Scientist: A phenylalanine sits among charged side chains on a helix of our target, the protein with UniProt accession Q0ATU2.

The target sequence is: MLDKKARIRTSREYRNVFEKGKRLSGRFLIIYYVENALDNNRFGFITNKKIGMAVIRNRIKRQLRAIVREYQGQVKNKHDIVLVARAGIGKSSFEGMEKDYIAIMKKAGLFARNANKID

The starting antibody Fv is: VH: QVQLVQSGAEVKKPGSSVKVSCKASGYTFTSYYMHWVRQAPGQGLEWIGYINPSTGYTRYNQKFKDKATITADESTNTAYMELSSLRSEDTAVYYCARGDEWYSDFDYWGQGTLVTVSS VL: DIQMTQSPSTLSASVGDRVTITCSASSSIGYMHWYQQKPGKAPKLLIYDASYLESGVPARFSGSGSGTEFTLTISSLQPDDFATYYCQQYNSYPLTFGQGTKVEVK

Computed backbone of the complex, before any changes:
């Protein structure tokens, strides 16, 4: 589970990312990201009813949190990052989600200079 | 019964301004973004910008940044778009459209407002 | 800006025909939306995220594709389907539409 200070928590924090940040779409995910004024990164996770029932949405959130936790040490600091699950994500595998996350984060330039360790 | 009802057609002279209204009903006004899209006669669709009615935050297509001003009034569930310094090439049908925050899919549209700019 | 290019610009077809419209993005966008517009009317959302039918849209409409190439298919054209169709990307701002494909009576 992500550390408490690495979580986006309030509606205002989420809105700041959506309204002031950049957006990139992947196969299963959309990311929104913006620089923050902190010394750390914060992550948020959005699943909505286009994905399916609450059980499915909660499972997807847990899987995305696990993926983010695995790679969080590779992410450039001082960013608020929101992962939005796309409608088709329920049919993906964990490995498919993970691959998509890596690709999007590389495209966004959000992985640190030693990002080739991830390949 | 989501409805977006726009103000009536306008005929304007070059150099004047116009303010188009879009009154929303049948949903929580602040839960969706309101977008503006134009269609010149015989032409396709062109995105102008949006407002988040809950915060007042706006984003514009750079092409329209100095032309359009988008506002919203929460108390009347009404969005507005003002076009300034009108020129003949601003002649078009202007639509408001409700957009999902995450997908920017426009599931409900106003009926359109024809703005004609002629000498 | 991401340019969306539709093909063909105009398509003549008869009731019962299978109709295919394509939309190409100038760079990889992931997914996109399709709209139908009839003369004098506002556009209507048909398909979101390339392949998901909006509520109330007939099952003869389908969409596919990802990345840069997308297809809208009408399996058996009906009189109600003569209209102009637009694709729309949402990968980056500004949001952009294709130039439109008019499906008209042969």
């Amino acid at each position: 589970m992500l550390d408490k200070k690495a979580r986006i928590r309030t509606s205002r924090e989420y809105r700041n990312v959506f309204e002031k940040g950049k957006r990139l779409s992947g196969r299963f995910l959309i990311i929104y990201y913006v620089e923050n004024a902190l010394d750390n990164n914060r992550f948020g996770f959005i699943t909505n009813k286009k994905i399916g029932m609450a059980v499915i949405r909660n499972r997807i959130k847990r899987q995305l949190r696990a993926i983010v936790r695995e790679y969080q040490g590779q992410v450039k600091n001082k960013h608020d990052i929101v992962l939005v699950a796309r409608a088709g994500i329920g049919k993906s595998s964990f490995e498919g989600m993970e691959k998509d996350y890596i690709a999007i984060m590389k495209k966004a330039g959000l992985f640190a200079r030693n990002a080739n360790k991830i390949d | 019964q989501v409805q977006l009802v726009q103000s009536g057609a306008e005929v304007k002279k070059p150099g004047s301004s116009v303010k188009v209204s879009c009154k929303a009903s049948g949903y929580t006004f602040t839960s969706y973004y309101m977008h503006w899209v134009r269609q010149a006669p015989g032409q396709g669709l062109e995105w102008i910008g949006y407002i988040n009615p809950s915060t007042g935050y706006t984003r514009y297509n750079q092409k329209f940044k100095d032309k359009a001003t988008i506002t919203a009034d929460e108390s009347t569930n009404t969005a507005y778009m003002e076009l300034s310094s009108l020129r003949s090439e601003d002649t078009a049908v202007y639509y408001c459209a409700r957009g999902d925050e995450w997908y920017s899919d426009f599931d409900y549209w106003g009926q359109g407002t024809l703005v004609t700019v002629s000498s | 800006d991401i340019q969306m290019t539709q093909s063909p610009s105009t398509l003549s077809a008869s009731v019962g025909d299978r109709v295919t419209i394509t939309c190409s993005a100038s760079s990889s966008i992931g997914y996109m939306h399709w709209y139908q517009q009839k003369p004098g009317k506002a556009p209507k959302l048909l398909i979101y995220d390339a392949s998901y039918l909006e509520s109330g849209v007939p099952a003869r409409f389908s969409g596919s594709g990802s990345g840069t190439e997308f297809t809208l298919t009408i399996s058996s054209l009906q009189p109600d389907d003569f209209a102009t169709y637009y694709c729309q990307q949402y990968n980056s701002y500004p949001l952009t539409f294709g130039q439109g494909t008019k499906v008209e009576v042969k």

Colleague: Every effect on binding I describe comes from computation rather than experiment, as do the structures. HC and LC mark the antibody's heavy and light chains, each numbered sequentially. The starting Fv has no reliable pose on the target.

Scientist: What does LC I29→T + LC Y52→Q + LC N91→Y do?

Colleague: Computed binding stays just as poor. These replacements touch all three light-chain loops, yet no dependable pose emerges, so the start remains the parent sequence.

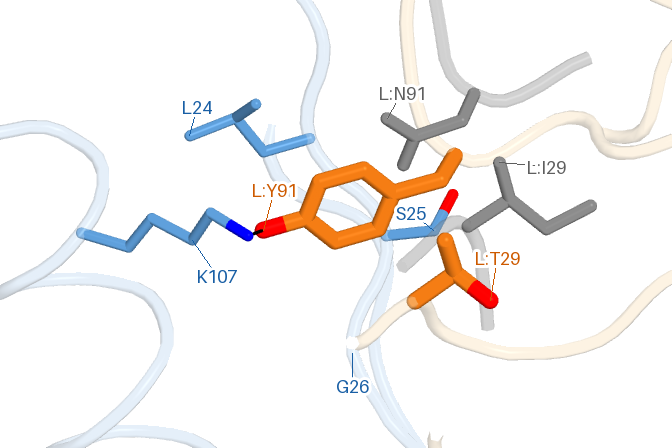
LC N91→Y and LC I29→T near target L24, S25, G26 and K107, with old side chains gray, new ones orange and target residues blue. The close-ups each come from a single predicted structure, whose polar contacts are dashed; the text follows the consensus of the predictions, so the two can differ.

Scientist: And LC S28→D + LC G30→S?

Colleague: There is no predicted change. Adding an acid and a hydroxyl to CDR-L1 leaves the pose uncertain, and the mutant is set aside.

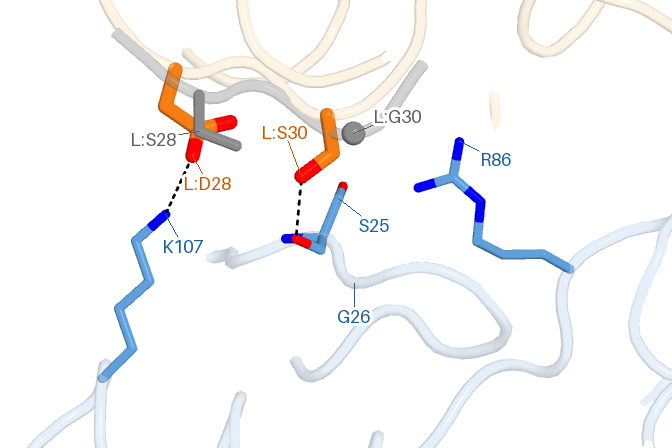
LC G30→S and LC S28→D with target S25, G26, R86 and K107.

Scientist: What about HC Y57→V + LC N91→D?

Colleague: It comes out level with the start in the prediction. A smaller side chain in CDR-H2 and an acid in CDR-L3 yield no trustworthy contacts, and neither is kept.

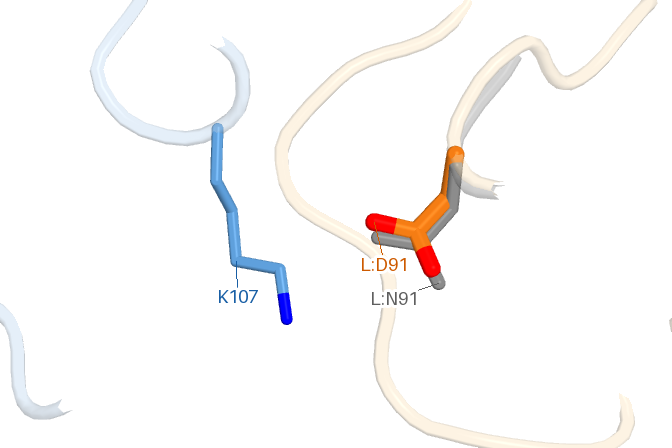
LC N91→D with target K107, the old binder overlaid on the new pose.

Scientist: How does LC G30→Y + LC Y52→S fare?

Colleague: Predicted binding is equally poor. CDR-L1 gains a ring and CDR-L2 loses one, but the placement stays unresolved and the parent sequence stands.

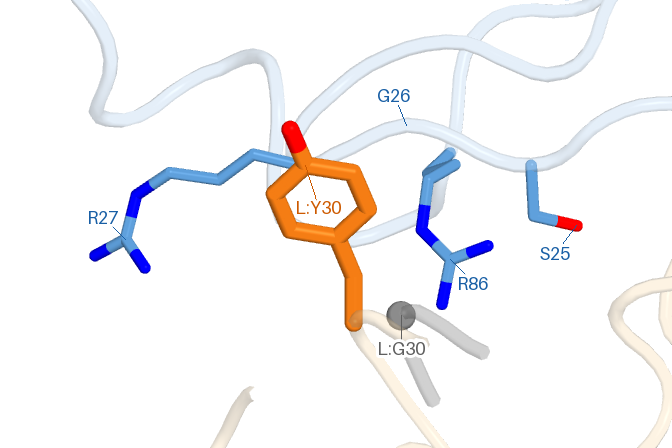
LC G30→Y with target S25, G26, R27 and R86.

Scientist: And HC E101→M + LC S28→D + LC G30→S?

Colleague: Computed binding goes up sharply, and this becomes the parent sequence. There is now a credible pose. HC M101, in CDR-H3, rests against target F18, that helical phenylalanine. LC S30 lies against target S25 and hydrogen-bonds to its backbone, while LC D28 grazes target K107.

The light-chain pair does nothing by itself, so HC E101→M makes the difference in this background. A flexible, nonpolar side chain plausibly suits the aromatic ring, though shedding a charge from an acidic loop may also matter.

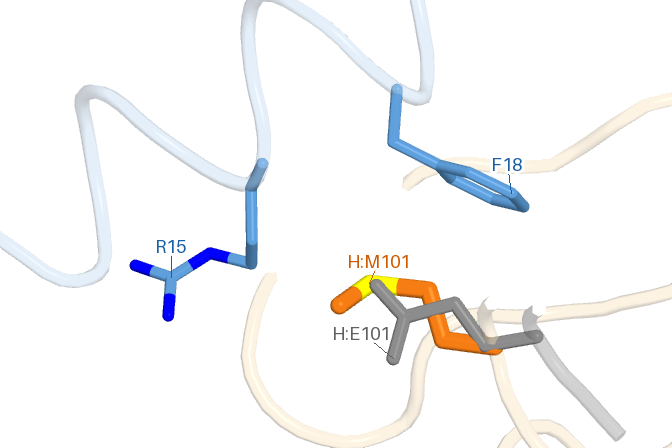
HC E101→M with target R15 and F18.

Scientist: What happens with HC S54→E?

Colleague: A large predicted loss, so serine stays. In the parent sequence this CDR-H2 residue only brushes target R15. An acid near an arginine looks attractive, yet the mutant has no reliable pose. Glutamate may be too long here, but the contacts don't establish a cause.

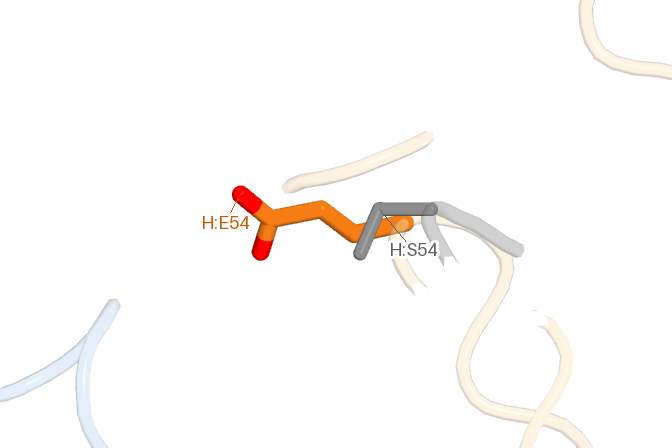
HC S54→E, the old binder overlaid on the new pose, with no target residue near enough to draw.

Scientist: How about HC M101→E + HC D105→Y + LC S92→D?

Colleague: Computed binding hardly moves, and the parent sequence is retained. HC E101 still meets target F18 and adds a salt bridge to target R15. HC Y105, in CDR-H3, trades the aspartate's salt bridge with target K50 for packing, and LC D92 loses the serine's faint contact with target R23. Elsewhere, HC S31 and HC Y33 engage target R15, while HC Y57 loses its hydrogen bond to the backbone of target E19. So glutamate at HC 101 is tolerable in this company.

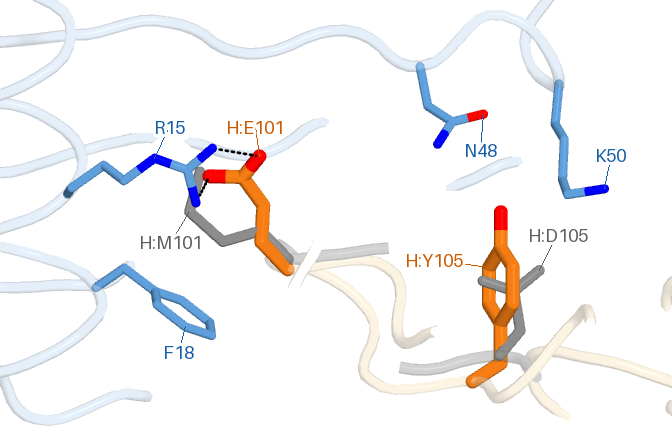
HC M101→E and HC D105→Y with target R15, F18, N48 and K50.

Scientist: And LC D49→W?

Colleague: It is predicted to destabilize the complex severely, and is dropped. LC D49, in CDR-L2, forms a salt bridge with target R86, and with tryptophan the pose becomes uncertain. The likely cause is the lost charge pair, the added bulk, or both.

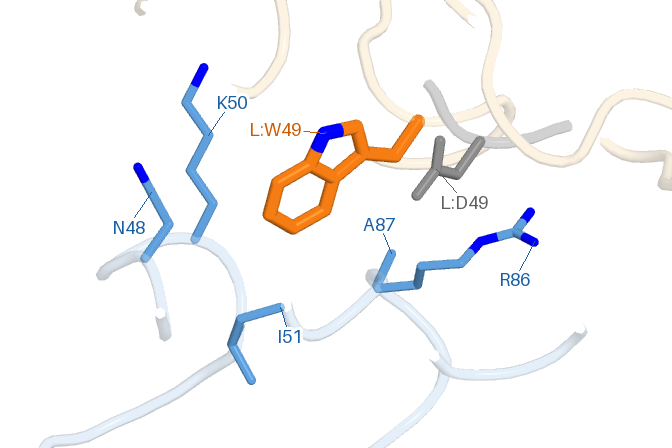
LC D49→W with target N48, K50, I51, R86 and A87.

Scientist: What comes of HC D105→Y + LC S30→G + LC N91→D?

Colleague: This mutant comes out far ahead in the prediction and becomes the parent sequence. HC Y105 again packs against target K50 in place of a salt bridge, perhaps because a ring suits lysine's long hydrocarbon stem. LC G30 gives up the serine's contacts with target S25. LC D91 just reaches target R23, whereas the asparagine skims target S25 too.

On the target helix, R15 gains a hydrogen bond from the HC T30 backbone and packing from HC Y33, and F18 gains packing from HC Y50. Meanwhile, HC Y57 and LC Y31 lose hydrogen bonds to the target backbone at E19 and R27, respectively. The interface seems to resettle, and this comparison cannot credit any single replacement.

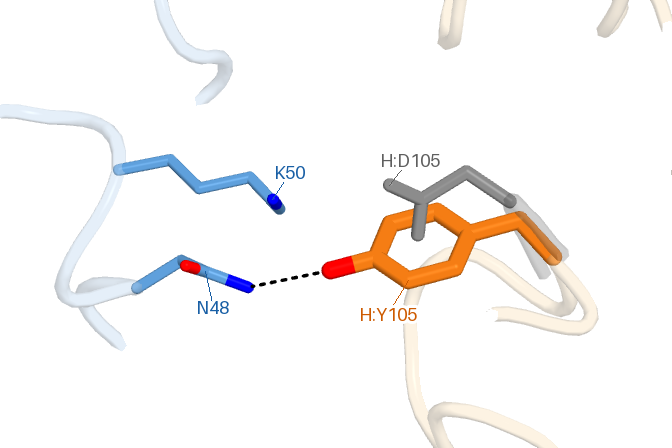
HC D105→Y with target N48 and K50.

Scientist: What about HC Y50→W + LC D91→N + LC S92→D?

Colleague: A slight predicted gain, and all three enter the parent sequence. In CDR-H2, HC W50 covers target F18 and E19, where tyrosine covers only F18. LC 91 remains in marginal contact with target R23, and LC 92 has no lasting target contact either way. LC D28 gains a salt bridge to target K107, while HC Y33 stops packing against target R15. The broader ring may help, but its effect isn't isolated.

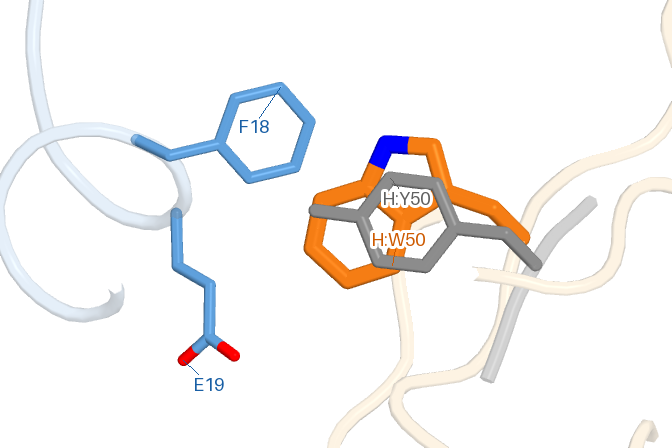
HC Y50→W with target F18 and E19.

Scientist: And HC Y32→E + HC M101→E?

Colleague: The prediction is essentially a tie, so neither is carried forward. HC E32, in CDR-H1, grazes target R15, where the tyrosine has no persistent contact. HC E101 preserves methionine's packing against target R15 and F18 and adds a salt bridge to that arginine. HC S31 and HC Y33 also engage it, and HC Y103 hydrogen-bonds to target N48. The cost of stripping water from charged groups may cancel what these contacts offer.

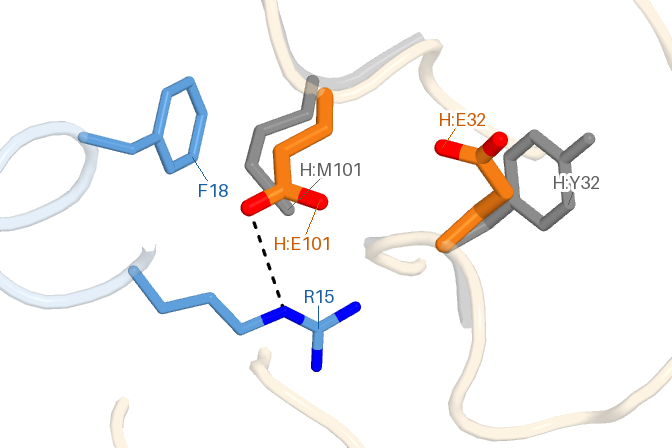
HC M101→E and HC Y32→E with target R15 and F18.

Scientist: What does HC Y33→M do?

Colleague: Computed binding goes down, so tyrosine stays. This CDR-H1 residue lies against target F18 and E19 and hydrogen-bonds to the latter, whereas methionine keeps only the F18 contact. HC T30 and HC N52 lose hydrogen bonds to target R15, and LC D28 loses its salt bridge. New contacts from HC S54 to target R15 and from HC N52 to target E19 apparently don't compensate. I infer that a ring bearing a hydroxyl suits this partly nonpolar, partly charged patch.

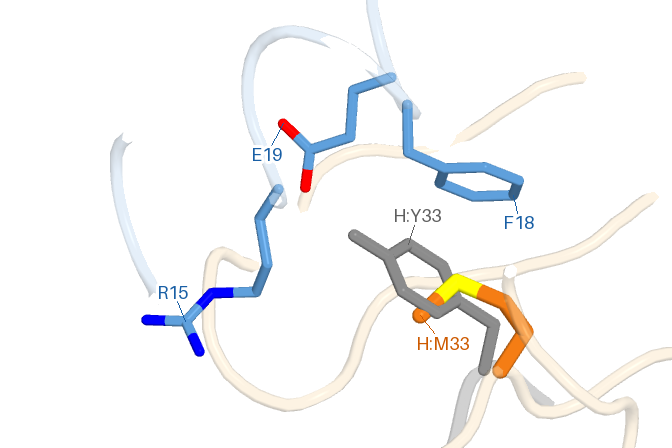
HC Y33→M with target R15, F18 and E19.

Scientist: How does HC M101→E + HC F106→M + LC N91→D fare?

Colleague: It comes out behind in the prediction and isn't kept. HC E101 holds on to target F18 but exchanges packing against target R15 for a salt bridge. HC 106 has no stable target contact before or after. LC D91 goes beyond the asparagine's light touch, hydrogen-bonding to target S25 and, through its backbone, to target R23.

Although other contacts form with target R15 and N48, HC W50 leaves target E19, and the salt bridges from LC D28 to target K107 and LC D49 to target R86 disappear. Those losses may outweigh the additions, but no one replacement can be blamed.

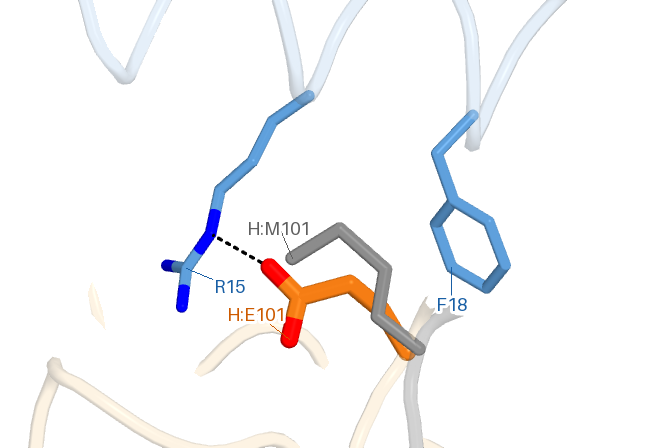
HC M101→E with target R15 and F18.

Scientist: And LC G30→S alone?

Colleague: That gives a predicted loss, and glycine remains. Either residue only skims target S25. The LC N91 backbone gains a hydrogen bond to target R23, but LC D28 loses its salt bridge to target K107. Glycine may allow a CDR-L1 shape that favors that pairing in this background.

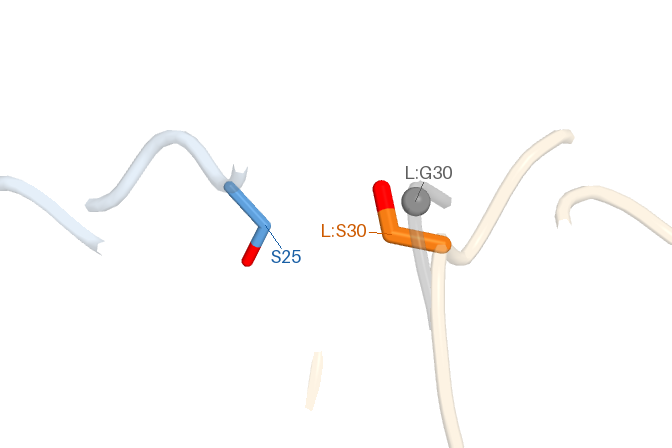
LC G30→S with target S25.

Scientist: What about HC W50→Y + HC G99→T?

Colleague: Computed binding is about unchanged, and the parent sequence stands. HC Y50 keeps target F18 but not E19, and HC 99 has no consistent target contact as either residue. New contacts link HC S31 and HC Y33 to target R15, and HC D100 to target N48. Against that, LC D28 loses its salt bridge and LC Y52 its hydrogen bond to the backbone of target G88. Tryptophan at HC 50 therefore looks optional.

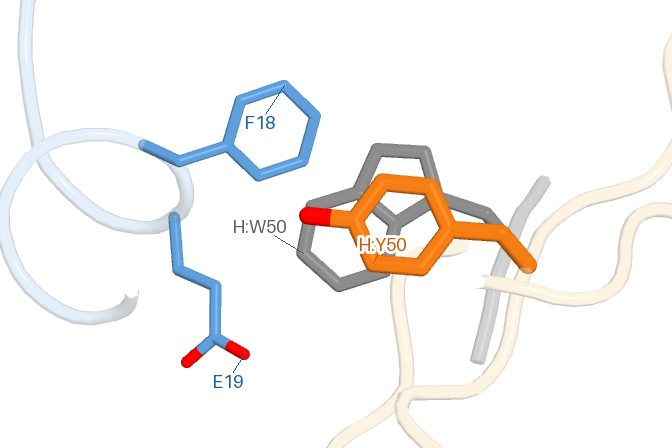
HC W50→Y with target F18 and E19.

Scientist: Which design is best overall?

Colleague: The current parent sequence, which has a confidently modelled interface and far better predicted binding than the start. Its net replacements are HC Y50→W + HC E101→M + HC D105→Y + LC S28→D + LC S92→D.

Its sequence is: VH: QVQLVQSGAEVKKPGSSVKVSCKASGYTFTSYYMHWVRQAPGQGLEWIGWINPSTGYTRYNQKFKDKATITADESTNTAYMELSSLRSEDTAVYYCARGDMWYSYFDYWGQGTLVTVSS VL: DIQMTQSPSTLSASVGDRVTITCSASSDIGYMHWYQQKPGKAPKLLIYDASYLESGVPARFSGSGSGTEFTLTISSLQPDDFATYYCQQYNDYPLTFGQGTKVEVK

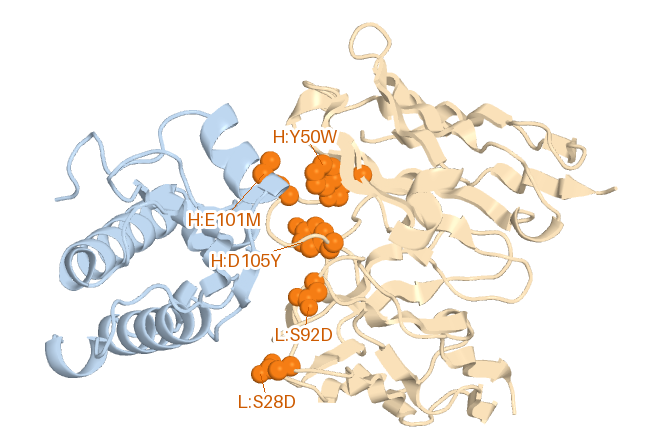
The whole final complex, with the target pale blue, the binder pale orange and side chains that differ from the start as orange spheres.

Scientist: So what does this target want from a binder?

Colleague: The predictions favor aromatic and nonpolar side chains around target F18: tyrosine at HC 33, tryptophan or tyrosine at HC 50, and methionine at HC 101. Glutamate at HC 101 is tolerated in some mutants carrying HC Y105, but none comes out ahead. In the model, HC W102 nestles among target Y14, F18, Y32, I46, V82 and V84, and HC Y103 lies against target I30, V84 and R86. Both look central, though no mutant tests them.

Around that core, the favored design pairs acids with the target's basic residues: LC D49 with R86, LC D28 with K107, and LC E54 with K50, which also takes a tyrosine at HC 105. Glycine is preferred to serine at LC 30. The predictions argue against tryptophan at LC 49, glutamate at HC 54 and methionine at HC 33, and against assuming that another acid near target R15 will help.